A minibinder against protein-L-isoaspartate O-methyltransferase

The surface covered by this binder was a set of strands and neighbouring loops on protein-L-isoaspartate O-methyltransferase from Pseudomonadota. It offered aromatic and aliphatic side chains interspersed with charged ones. The 63-residue minibinder laid its third helix across this surface, while its N-terminal loop reached an adjoining patch.

Target sequence: MNFEQARQNMVQSQALTEKVLNPFVLRALGEVRREDFAPEKVRTLAYTEMHIPFGADPSQVMLTSAQDGWFLQASHIEDSDRILEIGTGTGYLTTLLARLGASVDSIEIDAGLAKAATERLKKAGVENATVHVGDALAPLKIAGPFNVIIVSGSMVEPPAHLLDLLADGGRLLVCMGTPPILHLRVFIRYGQQLDAFDVHEMRVPRLIGVKEPKPFEF

Starting binder sequence: MSRWADEEVEEIFEEMEEEYGEGIRESVESLAKVDPRAKALYMRFLAIRDREYLREAIELARS

Co-folded model of the target and the binder:
């Protein structure tokens, strides 16, 4: 497998096709070795346009490269931004975020996955990212504010404690909606106000622990 | 400039410079760094490409 050629093909045939157009995002996608973050058994699938499983839970997948690109592009990361990521997974998106912002704090509910992602980040030379074990659906012990919060799964709605971590001008990105139609949504804080808008249709699994709303009970 | 421009955004700014004059991009981008209202308008424009959000950001920068 020629992974370098596959990576360049992914940028040209997947990211650009899905309207990931930002040169800094495309450069990061072309430079980070996605194959180094895929489980060994499925490493040859690293550049396939699919969700790539890395754990036993069906939601434990690497998103497509184009979906990761959309999180990066829509977040408008500046090189001074402090970033919070929910759902470290393998550490691939964590690595991309770390290339674009000043620092990344990343939350992973599975301690084994958190340890493995930490090791991959170290091996990749990432020095501005820290992985924490935690459940982001409950209040975190990490103090804000953050300029960017990325949720690398879908939710029914973001919990208030995550939105409360946003700096003024900060934004939280999460996929929301009713399956099968989900959209990447941007929440942006200004003062005491919170604005929200959808930017791209994309379907990703629910974050672990998310409960669907109950139907009306009699 | 800009870390967050692409070909379509460049074309829209060229149109706006014909209407508003040179320097409007720098004015909007500089304001967005310090005024969260301007940042929200600018981010909406960049995401959705609706010129009205950019026009509102330009008007905010000129006031």
């Amino acid at each position: 497998m020629n992974f370098e050629q596959a990576r360049q093909n992914m940028v040209q045939s997947q990211a650009l096709t899905e309207k990931v157009l930002n040169p800094f995002v495309l450069r990061a996608l072309g430079e980070v070795r996605r194959e180094d973050f895929a489980p060994e058994k499925v490493r040859t699938l690293a550049y396939t346009e699919m969700h790539i499983p890395f754990g036993a839970d069906p939601s434990q997948v690497m998103l497509t490269s184009a979906q990761d690109g959309w999180f990066l592009q829509a977040s408008h990361i500046e090189d001074s931004d402090r970033i919070l990521e929910i759902g470290t997974g393998t550490g691939y998106l964590t690595t991309l975020l770390a290339r674009l912002g000043a620092s990344v704090d990343s939350i992973e509910i599975d301690a084994g996955l958190a340890k493995a992602a930490t090791e991959r980040l170290k091996k990749a030379g990432v020095e501005n990212a820290t992985v924490h074990v935690g459940d982001a659906l409950a209040p975190l012990k990490i103090a804000g504010p953050f300029n960017v919060i990325i949720v690398s799964g879908s939710m029914v709605e973001p919990p208030a404690h995550l939105l409360d971590l946003l700096a003024d001008g900060g934004r939280l990105l999460v996929c929301m909606g009713t399956p099968p139609i989900l959209h990447l949504r941007v929440f942006i804080r200004y003062g005491q106000q919170l604005d929200a808008f959808d930017v791209h249709e994309m379907r990703v699994p629910r974050l672990i622990g998310v409960k669907e709303p109950k139907p009306f009970e009699f | 400039m800009s870390r967050w421009a692409d070909e379509e955004v460049e074309e829209i700014f060229e149109e706006m410079e014909e209407e508003y004059g040179e320097g409007i991009r720098e004015s909007v981008e500089s304001l967005a760094k310090v005024d969260p209202r301007a940042k929200a308008l600018y981010m909406r424009f960049l995401a959705i490409r609706d010129r009205e959000y950019l026009r509102e950001a330009i008007e905010l920068a000129r006031s």

Nothing here was measured experimentally; all structures and binding effects were computational predictions. Each candidate carried one swap in the binder and was compared with the baseline, the best design up to that point.

The first candidate carried Pro36→Glu in the third helix, where the proline rested against the target's Asp168 and Tyr190. Its predicted binding underperformed the baseline, and the swap was dropped. No reliable pose emerged, although a carboxylate placed beside the target's Asp168 would plausibly have been repelled.

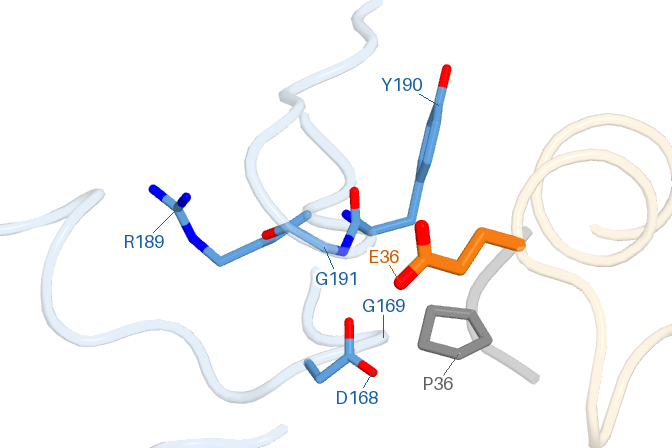
Pro36→Glu near the target's Asp168, Gly169 and Tyr190, with the old side chain gray, the new one orange and target residues blue. In every panel, a dashed line is a polar contact in that particular model; only those that persist from model to model count as bonds in the text.

Arg44→Glu changed a residue that formed a salt bridge with the target's Asp195, hydrogen-bonded to its Ala196 backbone and lay against its Phe197. The substitution greatly reduced predicted affinity and was discarded. The binder could not be placed with confidence. Glutamate cannot donate that hydrogen bond, and it probably turned attraction to the aspartate into repulsion.

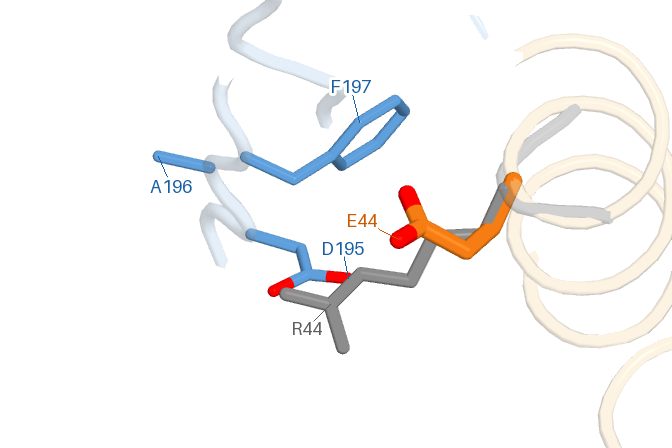
Arg44→Glu, laid onto the earlier design's pose, with the target's Asp195, Ala196 and Phe197.

In the N-terminal loop, Asp6→Tyr replaced a side chain that touched the target's Leu21. The modelled grip was about as tight as before, so aspartate stayed. Tyrosine reached the target's Asn22 and Gln73 as well as Leu21, and contacts along the third helix rearranged a little. Touching more of the target evidently brought no net benefit.

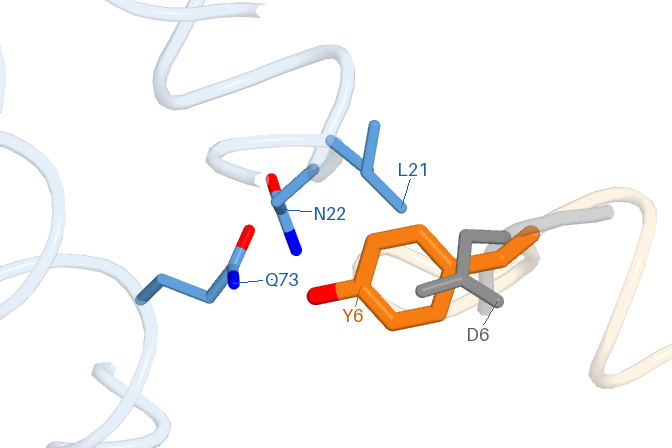
Asp6→Tyr with the target's Leu21, Asn22 and Gln73.

Arg3→Tyr altered the same loop. The arginine lay against the target's Phe24, Glu78, Asp79 and Leu100, hydrogen-bonded to the target backbone at Ile77 and Leu100, and bonded through its own backbone to the target's Asn22. When introduced into this binder, the swap greatly improved predicted binding, and this candidate became the baseline.

Tyrosine itself made no lasting contact. Instead the pose shifted: the binder's Trp4, Pro36 and Lys39 picked up the target's Pro23, Gly169 and Ile188, respectively, while the binder's Met43 and Leu46 drew away from the target's Ile188 and His76. Releasing the arginine's contacts may have let the helix settle more favorably, which would make the gain an indirect one.

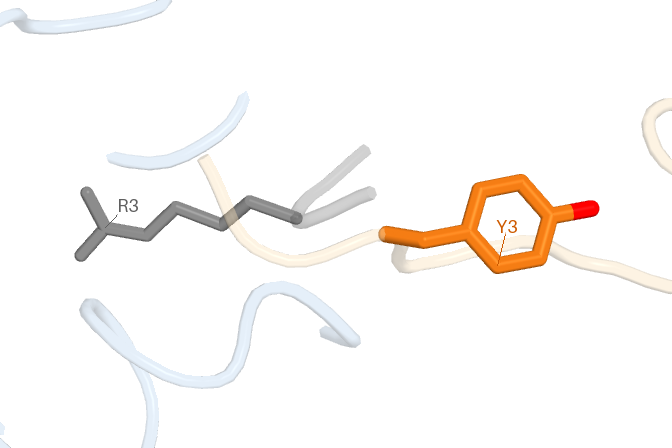
Arg3→Tyr, with the old binder laid onto the new pose and no target residue near enough to draw.

With Tyr3 in the binder, Lys39→Trp replaced a third-helix lysine that touched the target's Gly169 and Ile188 and sat near the like charge of its Arg171. Computed binding fell far below the baseline, and lysine was retained. There was no trustworthy pose to inspect. The swap removed a possible repulsion, but a rigid indole may have fitted poorly where a flexible chain had been.

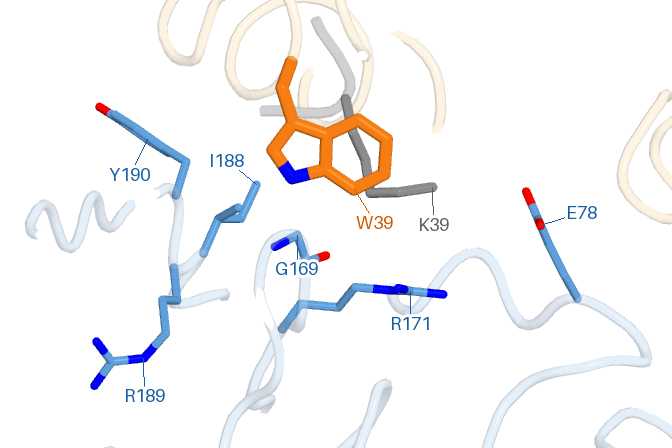
Lys39→Trp with the target's Glu78, Gly169, Arg171 and Ile188.

Farther along that helix, Ala47→Pro changed a small residue nestled against the target's Phe197 and Val199. The substitution sharply reduced predicted affinity and was not kept. Proline touched the same two residues, and the binder's Trp4 lost the target's Pro23. The likely cost lay in the backbone, since proline lacks the amide hydrogen that a helix uses for its internal bonds.

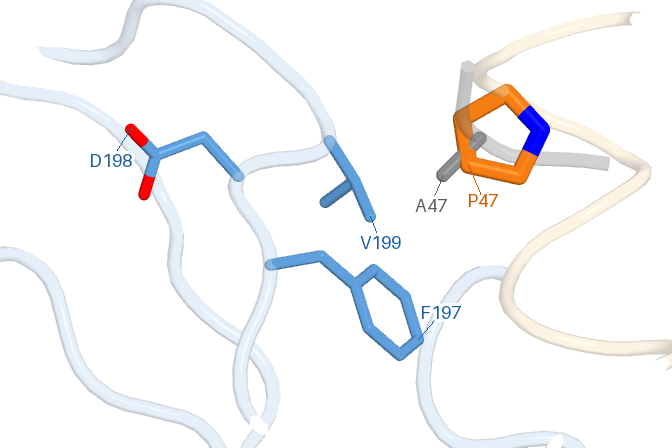
Ala47→Pro with the target's Phe197, Asp198 and Val199.

Ala47→Ile put a larger, branched side chain where alanine met the target's Phe197 and Val199. The modelled grip was far looser than before, so alanine remained. The pose moved, with isoleucine against the target's His76, Val186 and Phe197. The binder's Tyr3 and Lys39 gained polar bonds to the target's Glu78, but its Pro36 and Lys39 between them lost the target's Gly169, Tyr190 and Ile188. The extra bulk probably levered the helix out of its seat.

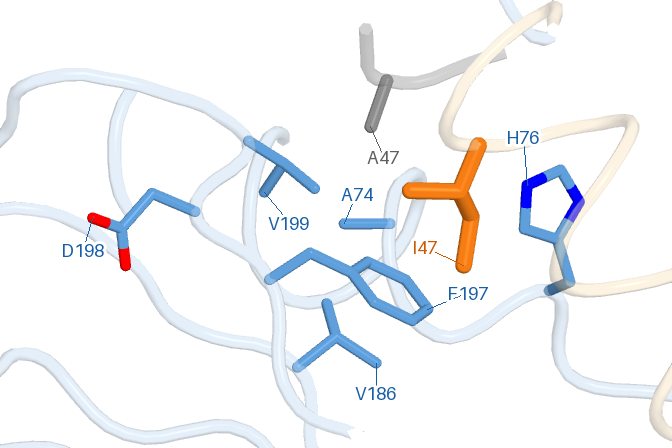
Ala47→Ile with the target's His76, Val186, Phe197 and Val199.

Pro36→Gln replaced a proline that now touched the target's Asp168, Gly169 and Tyr190. In this binder, the swap severely impaired predicted binding and was set aside. Glutamine kept the first two contacts but lost the tyrosine, and new contacts from the binder's Met1, Tyr3 and Met43 did not compensate. This suggested that the fit of the proline ring against the aromatic ring mattered.

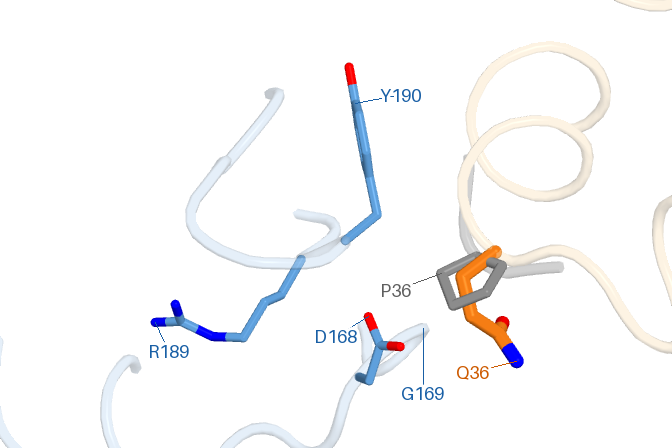
Pro36→Gln with the target's Asp168, Gly169 and Tyr190.

Asp6→Asn removed the charge from a loop residue that by now only grazed the target's Leu21. The candidate's predicted binding underperformed the baseline, which stayed unchanged. Asparagine had no persistent contact with the target, so the contacts did not explain the loss.

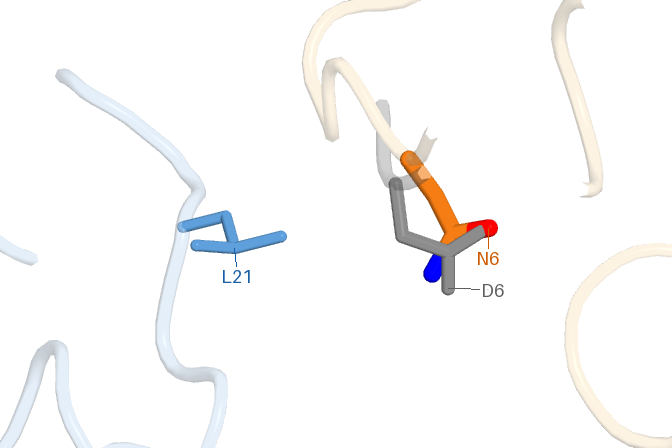
Asp6→Asn with the target's Leu21.

Lys39→Gln put a neutral, flexible side chain where lysine lay against the target's Gly169 and Ile188, close to its Arg171. The substitution greatly reduced computed affinity and was dropped. As with tryptophan, no dependable pose was found. Bulk alone could not account for both results, so the position seemed to need a long, positively charged side chain despite the arginine nearby. The target's Glu78 may have contributed to that preference.

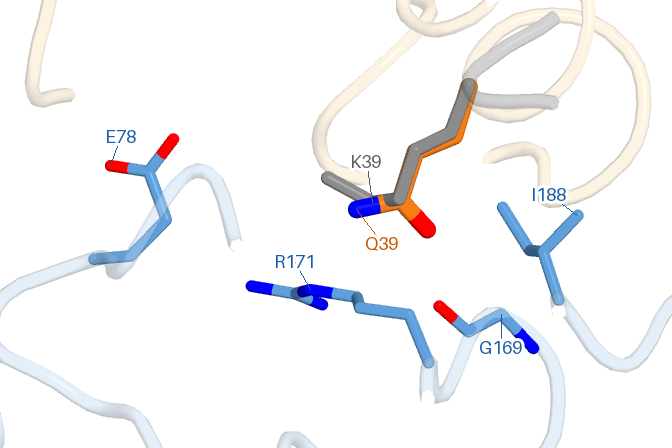
Lys39→Gln with the target's Glu78, Gly169, Arg171 and Ile188.

Pro36→Glu was then tried on the Tyr3 baseline, where proline met the target's Asp168, Gly169 and Tyr190. The predicted grip was much looser than before, and proline stayed. The pose was again uncertain. Losing the ring and bringing an acid toward the target's aspartate were both plausible costs.

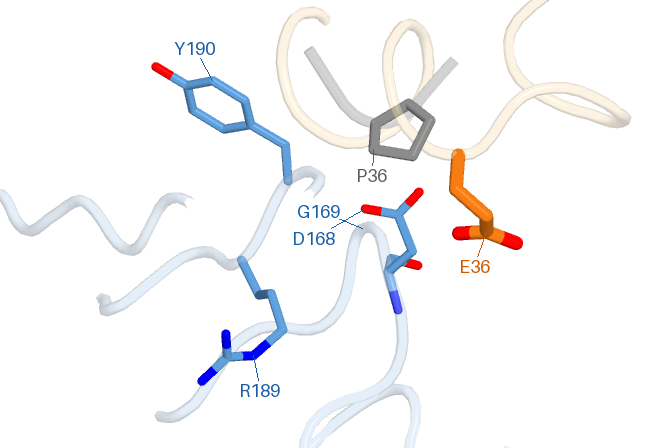
Pro36→Glu with the target's Asp168, Gly169, Arg189 and Tyr190.

Arg44→His exchanged the arginine that paired with the target's Asp195, bonded to its Ala196 backbone and leaned on its Phe197. Introduced here, the swap strongly impaired modelled binding and was not carried forward. Histidine still touched the aspartate and phenylalanine but made neither polar bond, and the binder's Ala47 lost the target's Val199. A shorter, mostly neutral side chain apparently could not do arginine's job.

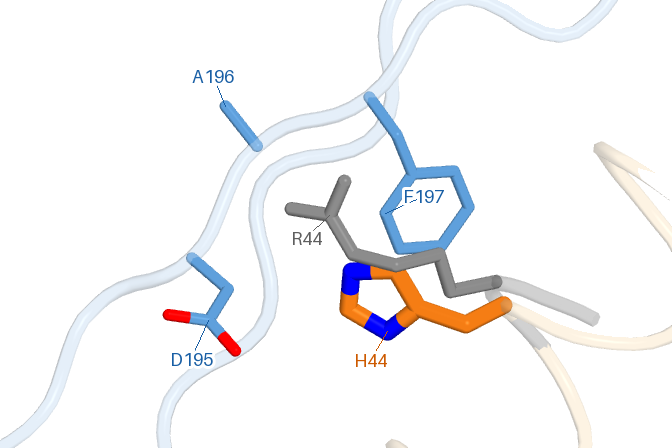
Arg44→His with the target's Asp195, Ala196 and Phe197.

Arg44→Phe placed a hydrophobic ring where the same arginine engaged the target's Asp195, Ala196 and Phe197. Predicted binding underperformed the baseline by a wide margin, so arginine was kept. No pose could be assigned reliably. Together with glutamate and histidine, this pointed to arginine's charge and hydrogen bonding as the important features, which an aromatic ring could not replace.

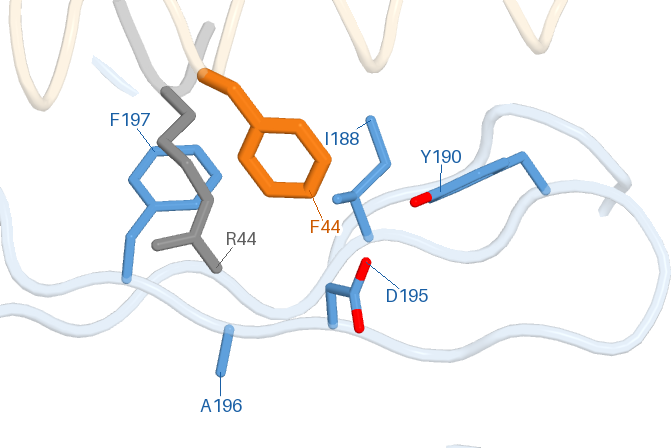
Arg44→Phe with the target's Ile188, Tyr190, Asp195, Ala196 and Phe197.

Leu46→Met changed a third-helix residue that only brushed the target's His76. The substitution enhanced predicted affinity, and the design carrying Tyr3 and Met46 became the baseline. Methionine settled against that histidine, and the binder's Tyr42 joined it there. The longer, unbranched side chain probably reached a surface that leucine could not comfortably cover.

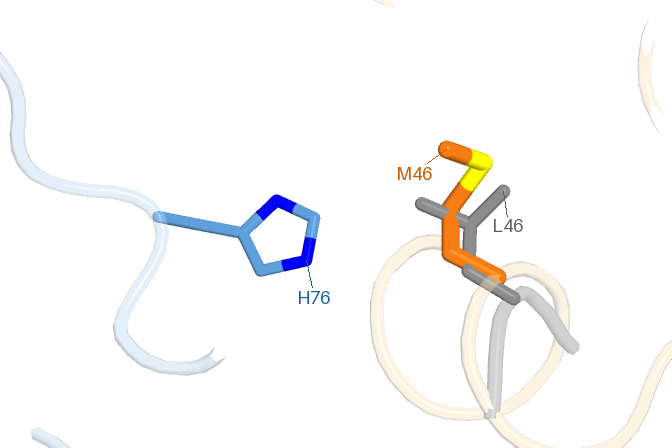
Leu46→Met with the target's His76.

On this baseline, Pro36→Arg brought a positive charge to where proline touched the target's Asp168, Gly169 and Tyr190. The computed grip was far looser than before, and the swap was discarded. The binder's placement was unresolved. Acidic, neutral and basic replacements had all fared worse, so proline's compact shape and constrained backbone probably mattered more than charge.

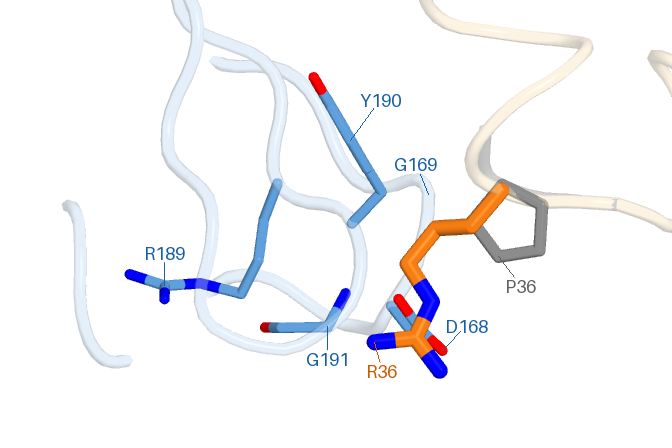
Pro36→Arg, laid onto the earlier design's pose, with the target's Asp168, Gly169 and Tyr190.

Lys39→Arg exchanged one basic residue for another where lysine rested against the target's Gly169, Arg171 and Ile188. In this binder, the swap had essentially no effect on predicted binding, and lysine stayed. Arginine kept the target's Arg171 and Ile188 and hydrogen-bonded to its Gly169 backbone, while the binder's Arg44 lost its bond to the target's Ala196. These changes may have cancelled, and the result fitted a preference for a long cation here.

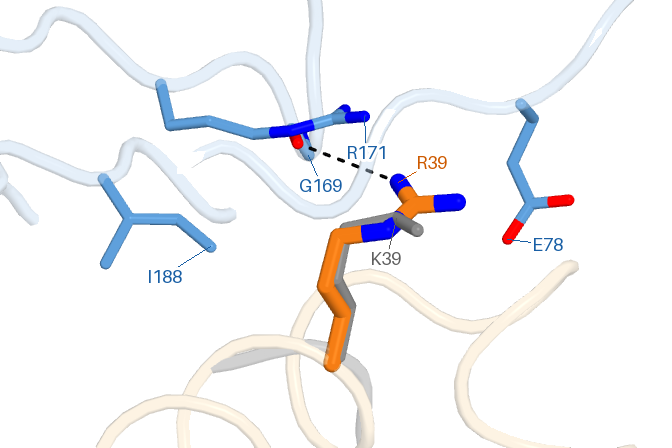
Lys39→Arg with the target's Glu78, Gly169, Arg171 and Ile188.

Trp4→Phe shrank an aromatic residue of the N-terminal loop, which in this baseline touched only the target's Leu21. Predicted binding paralleled the baseline, so tryptophan was retained. Phenylalanine lay among the target's Leu16, Leu21 and Leu26, suggesting that either ring suited this hydrophobic patch.

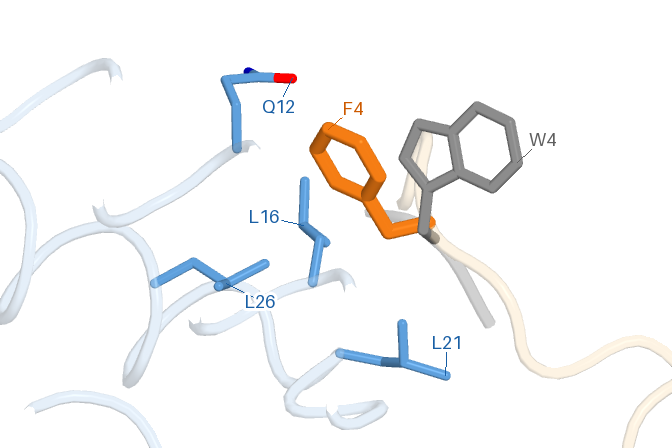
Trp4→Phe with the target's Leu16, Leu21 and Leu26.

The best design overall was Arg3→Tyr/Leu46→Met. It was predicted to bind far better than the starting binder, and its interface was modelled with confidence.

Final binder sequence: MSYWADEEVEEIFEEMEEEYGEGIRESVESLAKVDPRAKALYMRFMAIRDREYLREAIELARS

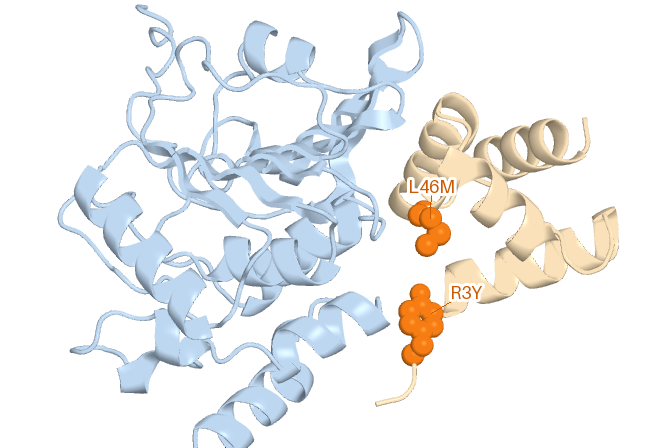
The whole final complex, with the target pale blue, the binder pale orange and the Arg3→Tyr/Leu46→Met side chains as orange spheres.

The predictions favored a binder whose third helix sat closely on the target's strands. That meant the binder's compact Pro36 against the target's Asp168, Gly169 and Tyr190, lysine or arginine at binder position 39, and the binder's Arg44 paired with the target's Asp195. They also favored a small, helix-compatible alanine at binder position 47, facing the target's Phe197 and Val199, and a flexible methionine at binder position 46, reaching the target's His76. The binder's Lys33, Arg37, Ala40, Tyr42 and Met43 also made contact but were never varied.

In the binder's N-terminal loop, the predictions preferred tyrosine to arginine at position 3, accepted either tryptophan or phenylalanine at 4, and disfavored asparagine at 6. The swaps to avoid in the helix were long polar side chains at 36, loss of the positive charge at 39 or 44, and proline or branched bulk at 47.